# Fitting a minibinder to the aromatic patch and charged loop of DNA polymerase III subunit chi

This site asks a binder to do two things at once: cover exposed aromatic side chains, and meet a neighboring loop rich in charges and backbone polar groups. The target is DNA polymerase III subunit chi from Alphaproteobacteria, and the design is a helical, 73-residue minibinder.

Target sequence: MSDVLFYHLQHQPLEKVLPGLLEKCLEREWRVVVQAGDADALKALDTLLWSYRADAFLPHALAGGEDDARQPILLSEAPDNPNAAAVRFLVHRAEPPDLAEYTRAVFLFDGNDPDALAQARGHWKLQKAAGHALTYWQQGDSGGWVKKA

Starting binder: MREEIRRAIYAEKRKREANPGGSEVDLLAGLHRILIRAESREDADEALDLMARLFPEYPALVQRLIRWWRRHF

A model of the two together, with the target as the first chain:
């Protein structure tokens, strides 16, 4: 059983939300895998995570290198877990593997995209049926997060 | 400090000398890739000291690496 969180993005894009969530994971000394469903999006995230704030440091790599097992954060399209991550992020409509091994799984999806929203609702049902503990956060009009479930 | 780590740091220095206008993001990513191979606090500390000496024009960049790696190891 895993804690599975859904972040319904509305007023801020993924690029404004993801770095802060990763910082919180590293503060807890959790290893992370960020799975994306789109290779071009993954490359953009690679650059972003080095550059989003001048005084920040989110050590990471694109998966497939020799040192995957040592990376605090891996960016991947694949469903495997080569750095033994405690937390798995699913972005850009990535299809999740079995989430039972993770302490936390986080779906971030564009609530203004009907296909992304429909996919997220489908995954909610599947993960609930799998017995995971689910939480749903929706971005409010003022930019804060509102728990919907 | 293991010799492969030392060699890799000097290789990053030569790479920067060949392209001094290159992206600081590429340098940061490259130095991270080297530090991830350190197997002890002593190796990491020695590597960070060498990086500070070889990249004196990037003190803020090296400080970002120092802050995280010393806390993490």

All structures and binding outcomes here come from evaluating computed models, not from measurement.

Initially, binder helices 2 and 4 cover target W50, F57 and P59, while the end of helix 2 meets target E66, D67, R70 and Q71. Each step mutates the running best, beginning with the starting binder. Mutated residues always belong to the binder.

## Step 1: V25A+I36E+R37P

On helix 2, V25 touches target W50, I36 lies against target D67, R70 and Q71, and R37 forms salt bridges with target E66 and D67. These mutations are predicted to be very detrimental to binding. No reliable pose emerges. Proline may distort the helix, and glutamate may repel the acidic loop.

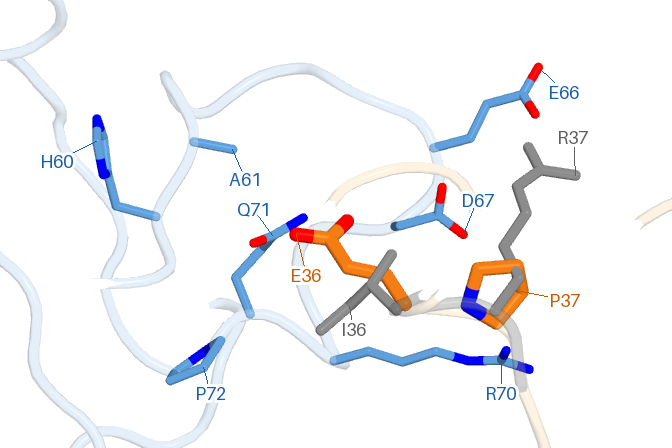
I36E and R37P overlaid on the earlier pose near target E66, D67 and R70, with old side chains gray, new ones orange and target residues blue. Each close-up shows one of several predicted models, with close polar atoms joined by dashes; the text follows the consensus of the predictions, so the two can differ.

## Step 2: R37K+R64M

R37 pairs with the target's acidic loop, and R64, on helix 4, hydrogen-bonds to the backbone of target W50, A54 and A56. The predicted verdict is an impaired binder. Its placement is uncertain, but methionine cannot replace arginine's hydrogen bonds, a plausible cost.

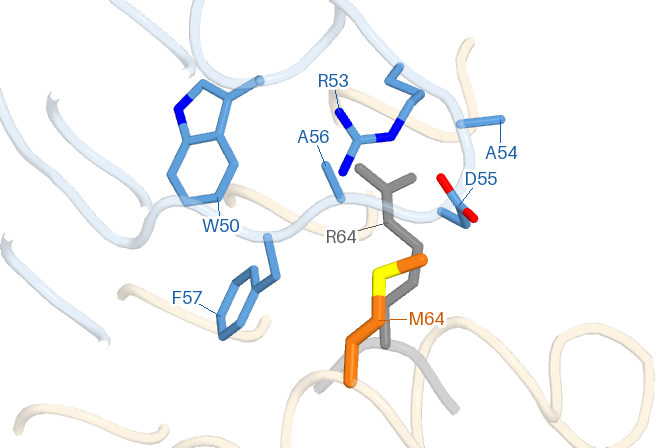
R64M beside target W50, A54 and A56.

## Step 3: L28F+I36M

L28 rests on target W50 and F57, and I36 on the target's charged loop. Set against the running best, this variant is predicted to be a much weaker binder. Without a dependable pose, crowding of the aromatic patch by phenylalanine is only a guess.

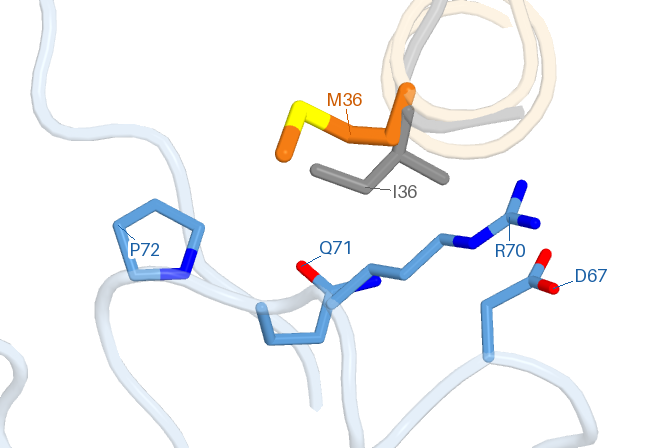
I36M beside target D67, R70 and Q71.

## Step 4: I36D+R37K+R64F

I36 and R37 both touch target D67, while R64 bonds to target backbone. Placed in the running best, these mutations shift predicted binding very unfavorably. The model finds no convincing arrangement. Aspartate may repel target D67, and phenylalanine has no side-chain hydrogen-bond donor.

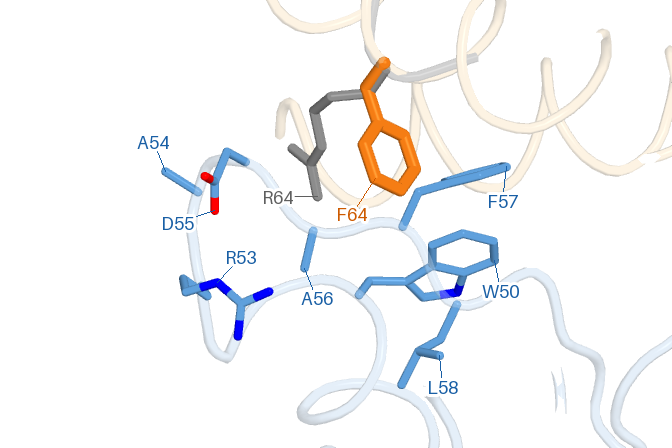
R64F overlaid on the earlier pose near target W50, A54 and A56.

## Step 5: A29I+I36M+R37M

A29, on helix 2, sits against target W50, while I36 and R37 meet the charged loop. The binder carrying these mutations greatly underperforms the running best in predicted binding. Its contacts are unresolved, though added bulk at 29 and lost charge at 37 are both suspects.

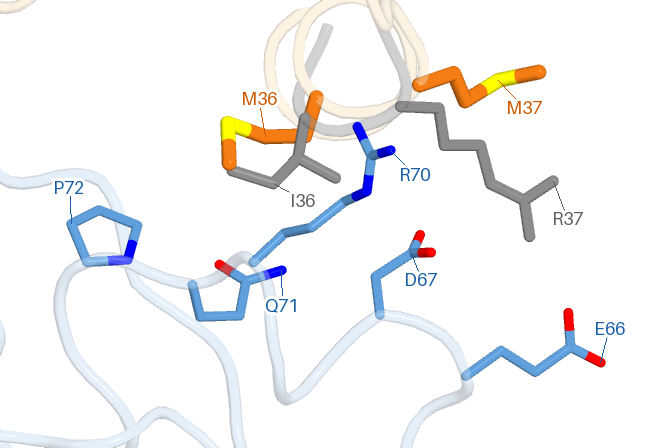
I36M and R37M beside target E66, D67 and R70.

## Step 6: V25E+H32N+D43E

V25 touches target W50. H32 contacts target W50 and P59 and hydrogen-bonds to target Q71, while D43, on helix 3, has no steady partner. If these mutations are introduced, the predicted verdict is a large improvement, and all three carry forward.

E25 still touches target W50, and N32 lies against target W50, F57 and P59. Binder W69 gains contact with target F57, binder E39 loses its salt bridge to target R70, and E43 stays off the interface. A compact, polar asparagine may seat the helix better, though its effect is not isolated.

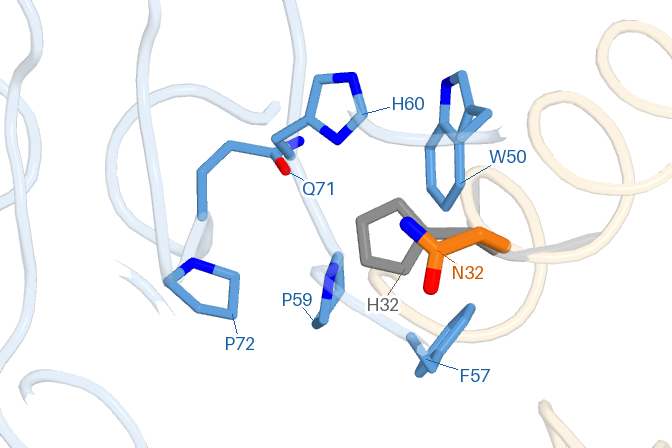
H32N beside target W50, F57 and P59.

## Step 7: I36Y+R64Y+W69F

I36 meets the charged loop, R64 bonds to target backbone, and W69, on helix 4, touches target F57. This combination is predicted to be highly detrimental. No trustworthy pose results. The tyrosines may be too bulky at 36 and too rigid to replace arginine at 64.

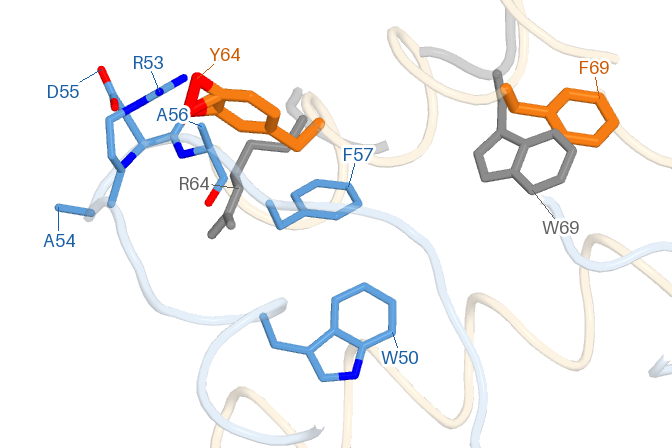
R64Y and W69F near target A54, A56 and F57.

## Step 8: E25M+N32A+A38Q

E25 touches target W50, N32 contacts target W50, F57 and P59, and loop residue A38 grazes target R70. The computed verdict is a severely impaired binder. Its position is unclear, but alanine plausibly gives up useful packing and polarity at 32.

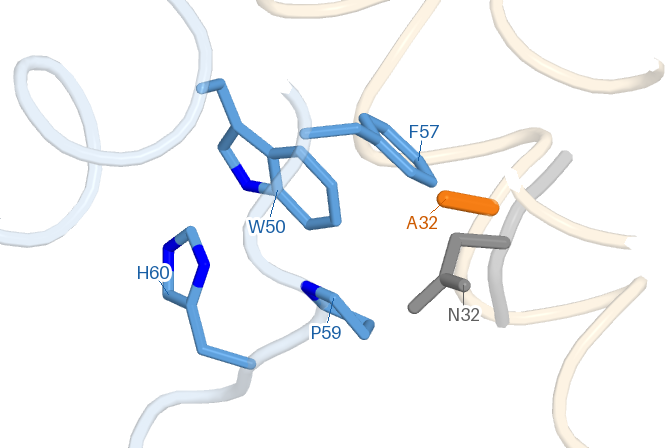
N32A beside target W50, F57 and P59.

## Step 9: R64K+H72Y

R64 bonds to the backbone of target W50, A54 and A56, and loop residue H72 brushes target L26. Against the running best, this variant is predicted to be a weaker binder.

K64 keeps the bonds to target A54 and A56 and touches target D55 and F57, but loses the W50 bond. Y72 hydrogen-bonds to target R31 and the backbone of target R70, while binder W69 leaves target F57. Lysine may substitute imperfectly for arginine's broad guanidinium group, although the tyrosine could also contribute.

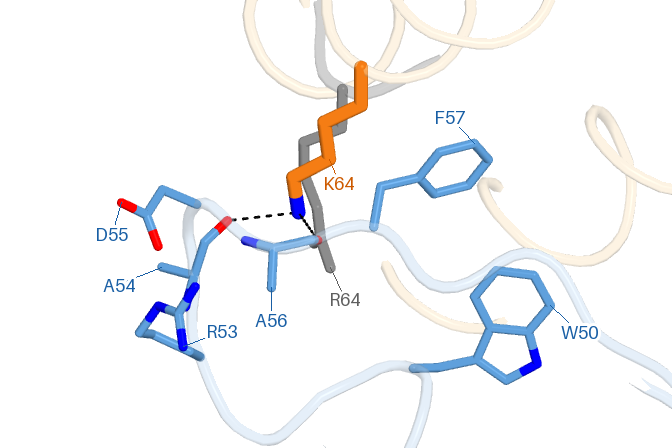
R64K beside target W50, A54, A56 and F57.

## Step 10: A29F+R37F+W68L

A29 touches target W50, R37 contacts target D67 and R70, and W68, on helix 4, spans target F57, P59 and P72. In the running best, these mutations shift predicted binding sharply for the worse. With no settled pose, crowding at 29 and lost aromatic coverage at 68 remain inferences.

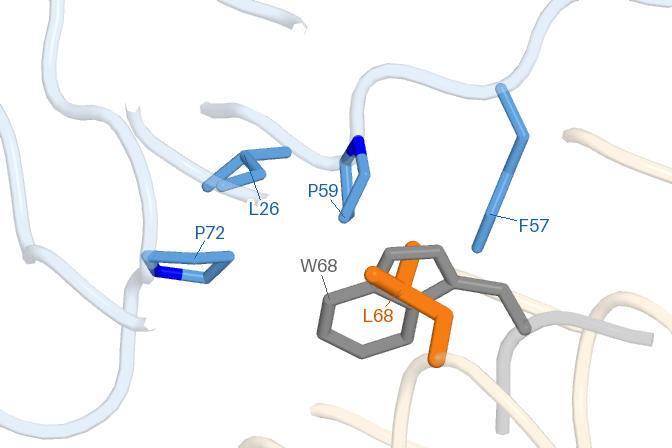
W68L beside target F57, P59 and P72.

## Step 11: A29K+I36V

A29 rests on target W50, and I36 on target D67, R70 and Q71. This variant is predicted to underperform the running best by a wide margin. Both new residues keep those partners. Binder W68 gains target L26, while binder R37 loses its backbone hydrogen bond to target R70. These modest changes do not explain so large a drop.

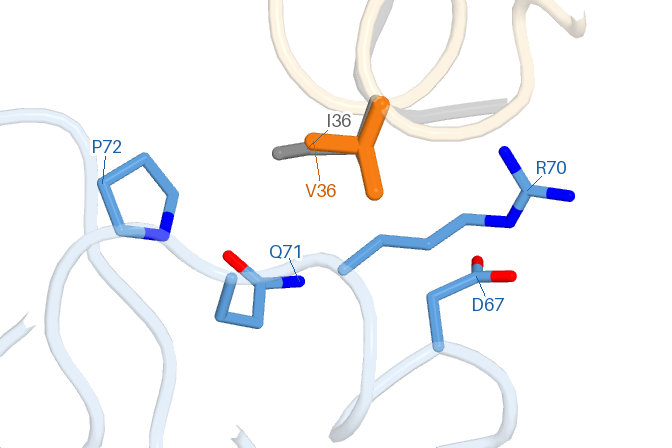
I36V beside target D67, R70 and Q71.

## Step 12: I36W+R64M

I36 lies against the charged loop, and R64 bonds to backbone around target A54. With both mutations introduced, the expected verdict is severe impairment. The binder cannot be placed reliably. Tryptophan may crowd the loop while methionine removes hydrogen bonds.

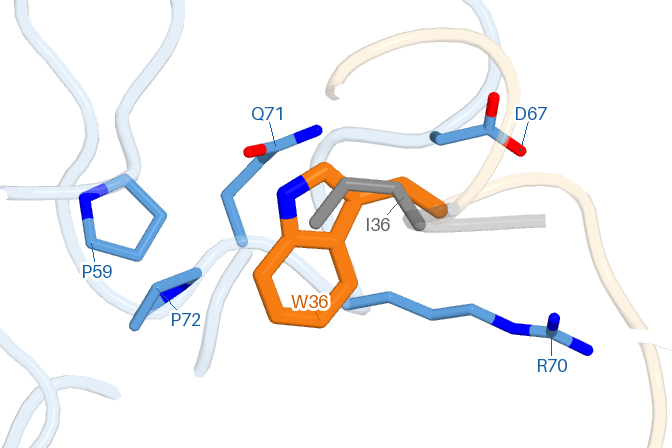
I36W beside target D67, R70 and Q71.

## Step 13: A29L+N32I

Both residues touch target W50, and N32 also meets target F57 and P59. The pair is predicted to be strongly detrimental. No clear pose emerges. Fit probably matters more than added hydrophobicity on this helix face.

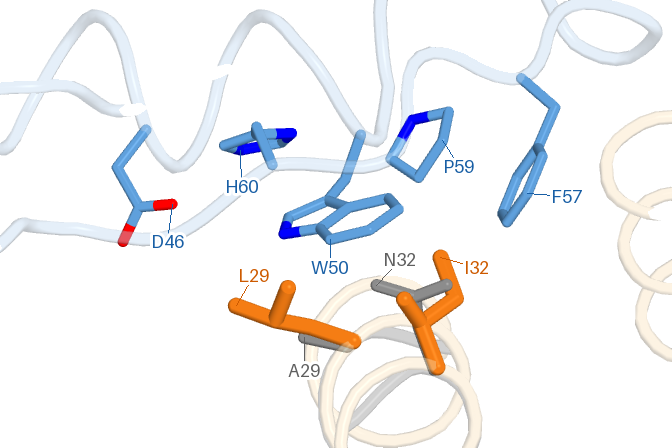
N32I and A29L overlaid on the earlier pose near target W50, F57 and P59.

## Step 14: L35A+I36G

On helix 2, L35 has no steady target contact, while I36 presses against target D67, R70 and Q71. The predicted verdict is an improved binder, and both mutations carry forward.

A35 stays off the interface and G36 only skims the loop, but binder N32 gains a hydrogen bond to the backbone of target H60 and another from its own backbone to target Q71. In exchange, binder N32 and W69 lose target F57, binder R37 loses its backbone bond to target R70, and binder E4 nears the like-charged target E66. Removing the side chain at 36 may let the helix settle closer, though L35A could share the credit.

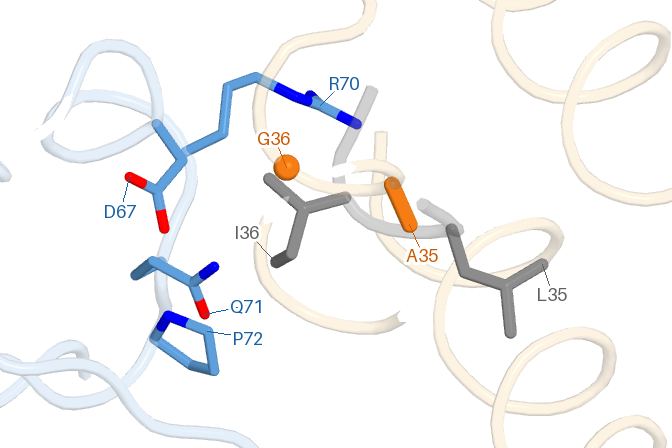
I36G and L35A near target D67, R70 and Q71.

## Step 15: E17D+A29K+G36V

E17, on helix 1, has no steady partner, A29 touches target W50, and G36 skims the charged loop. Compared with the running best, this variant is modelled as a far weaker binder.

D17 stays off the interface, K29 adds a salt bridge to target D46, and V36 contacts target D67 and R70. Binder N32, however, loses its backbone-mediated bonds to target H60 and Q71. Larger side chains may prop the helix away from them.

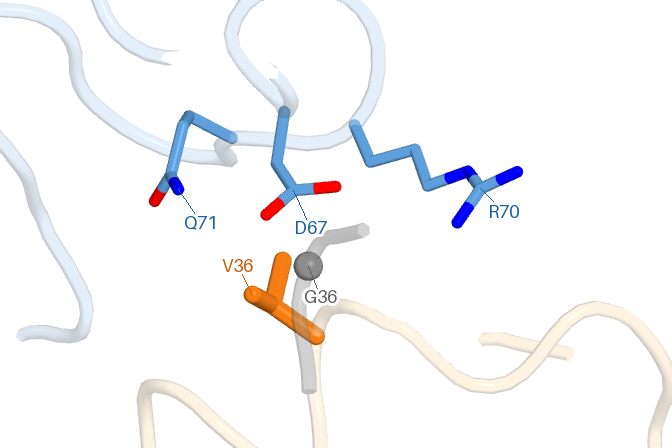
G36V beside target D67, R70 and Q71.

## Step 16: G36L+F73R

G36 grazes the charged loop, and terminal F73 rests on target R70. These mutations shift predicted binding unfavorably. L36 contacts target D67, R70 and Q71, while R73 finds no steady partner. Binder R37 gains a salt bridge to target D67, but the same N32 bonds disappear, again suggesting that bulk at 36 interferes with them.

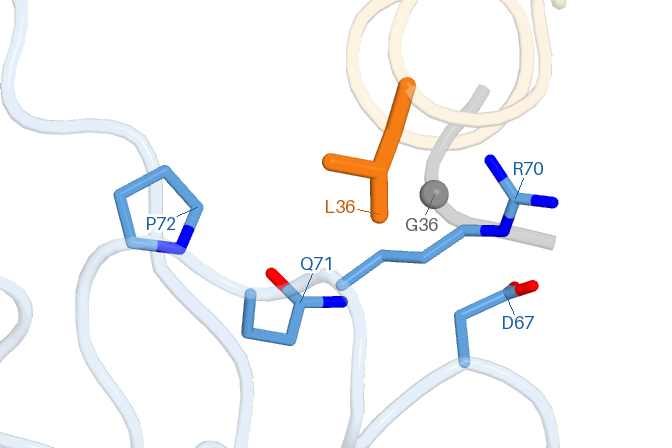
G36L beside target D67, R70 and Q71.

## Step 17: R2S+W68Y

R2 has no steady target contact, while W68 covers target L26, F57, P59 and P72. The binder carrying this pair falls far short of the running best in predicted binding. S2 makes no steady contact, Y68 keeps all but target L26, and binder R37 stops packing against target E66 and D67. Tyrosine's smaller ring is the likelier cause, though it is not tested alone.

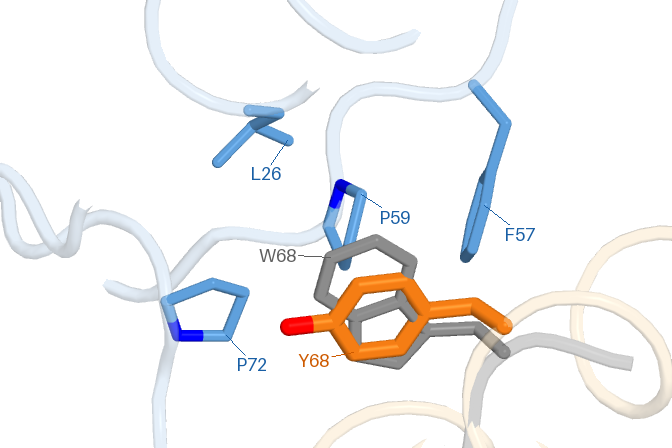
W68Y beside target L26, F57, P59 and P72.

## Step 18: A29K+R33T

A29 touches target W50. R33, on helix 2, lies against target A61, bonds to the backbone of target L62 and forms a salt bridge with target D67. If both mutations are made, the predicted verdict is major impairment. The pose is unresolved. Threonine probably cannot reach arginine's partners, and lysine may crowd target W50.

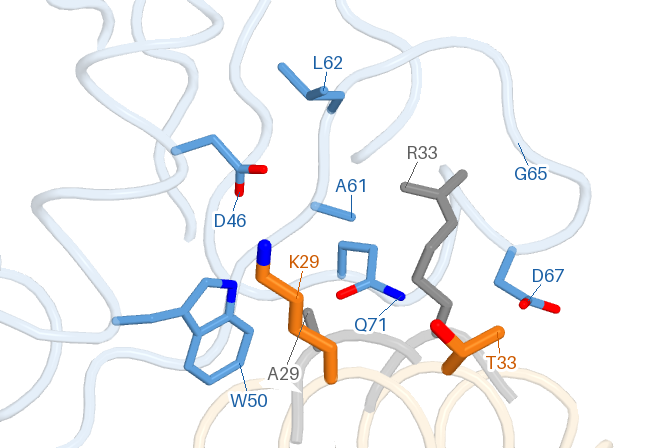
R33T and A29K near target W50, L62 and D67.

## What this target wants

The overall best is V25E+H32N+L35A+I36G+D43E, predicted to bind far better than the starting design, with a confidently modelled interface.

Final binder: MREEIRRAIYAEKRKREANPGGSEEDLLAGLNRIAGRAESREEADEALDLMARLFPEYPALVQRLIRWWRRHF

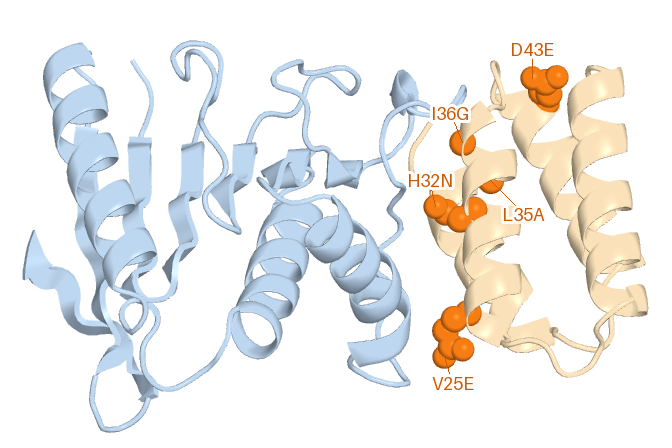
The final complex, with the target pale blue, the binder pale orange and side chains that differ from the start as orange spheres.

The predictions favor covering the target's W50, F57 and P59 patch with binder L28, L65 and a full tryptophan at 68, alongside a small alanine at 29 and glutamate at 25. They favor compact, polar asparagine at 32 together with glycine at 36, which appears to leave room for hydrogen bonds to target H60 and Q71. Arginines suit binder positions 33 and 37, facing target D67 and E66, and position 64, facing the backbone of target A56.

The predictions disfavor variants that enlarge binder position 29, put large or acidic side chains at 36, make 32 nonpolar, shrink W68 or replace those arginines. Because every mutation comes with others, these preferences are inferred from combinations.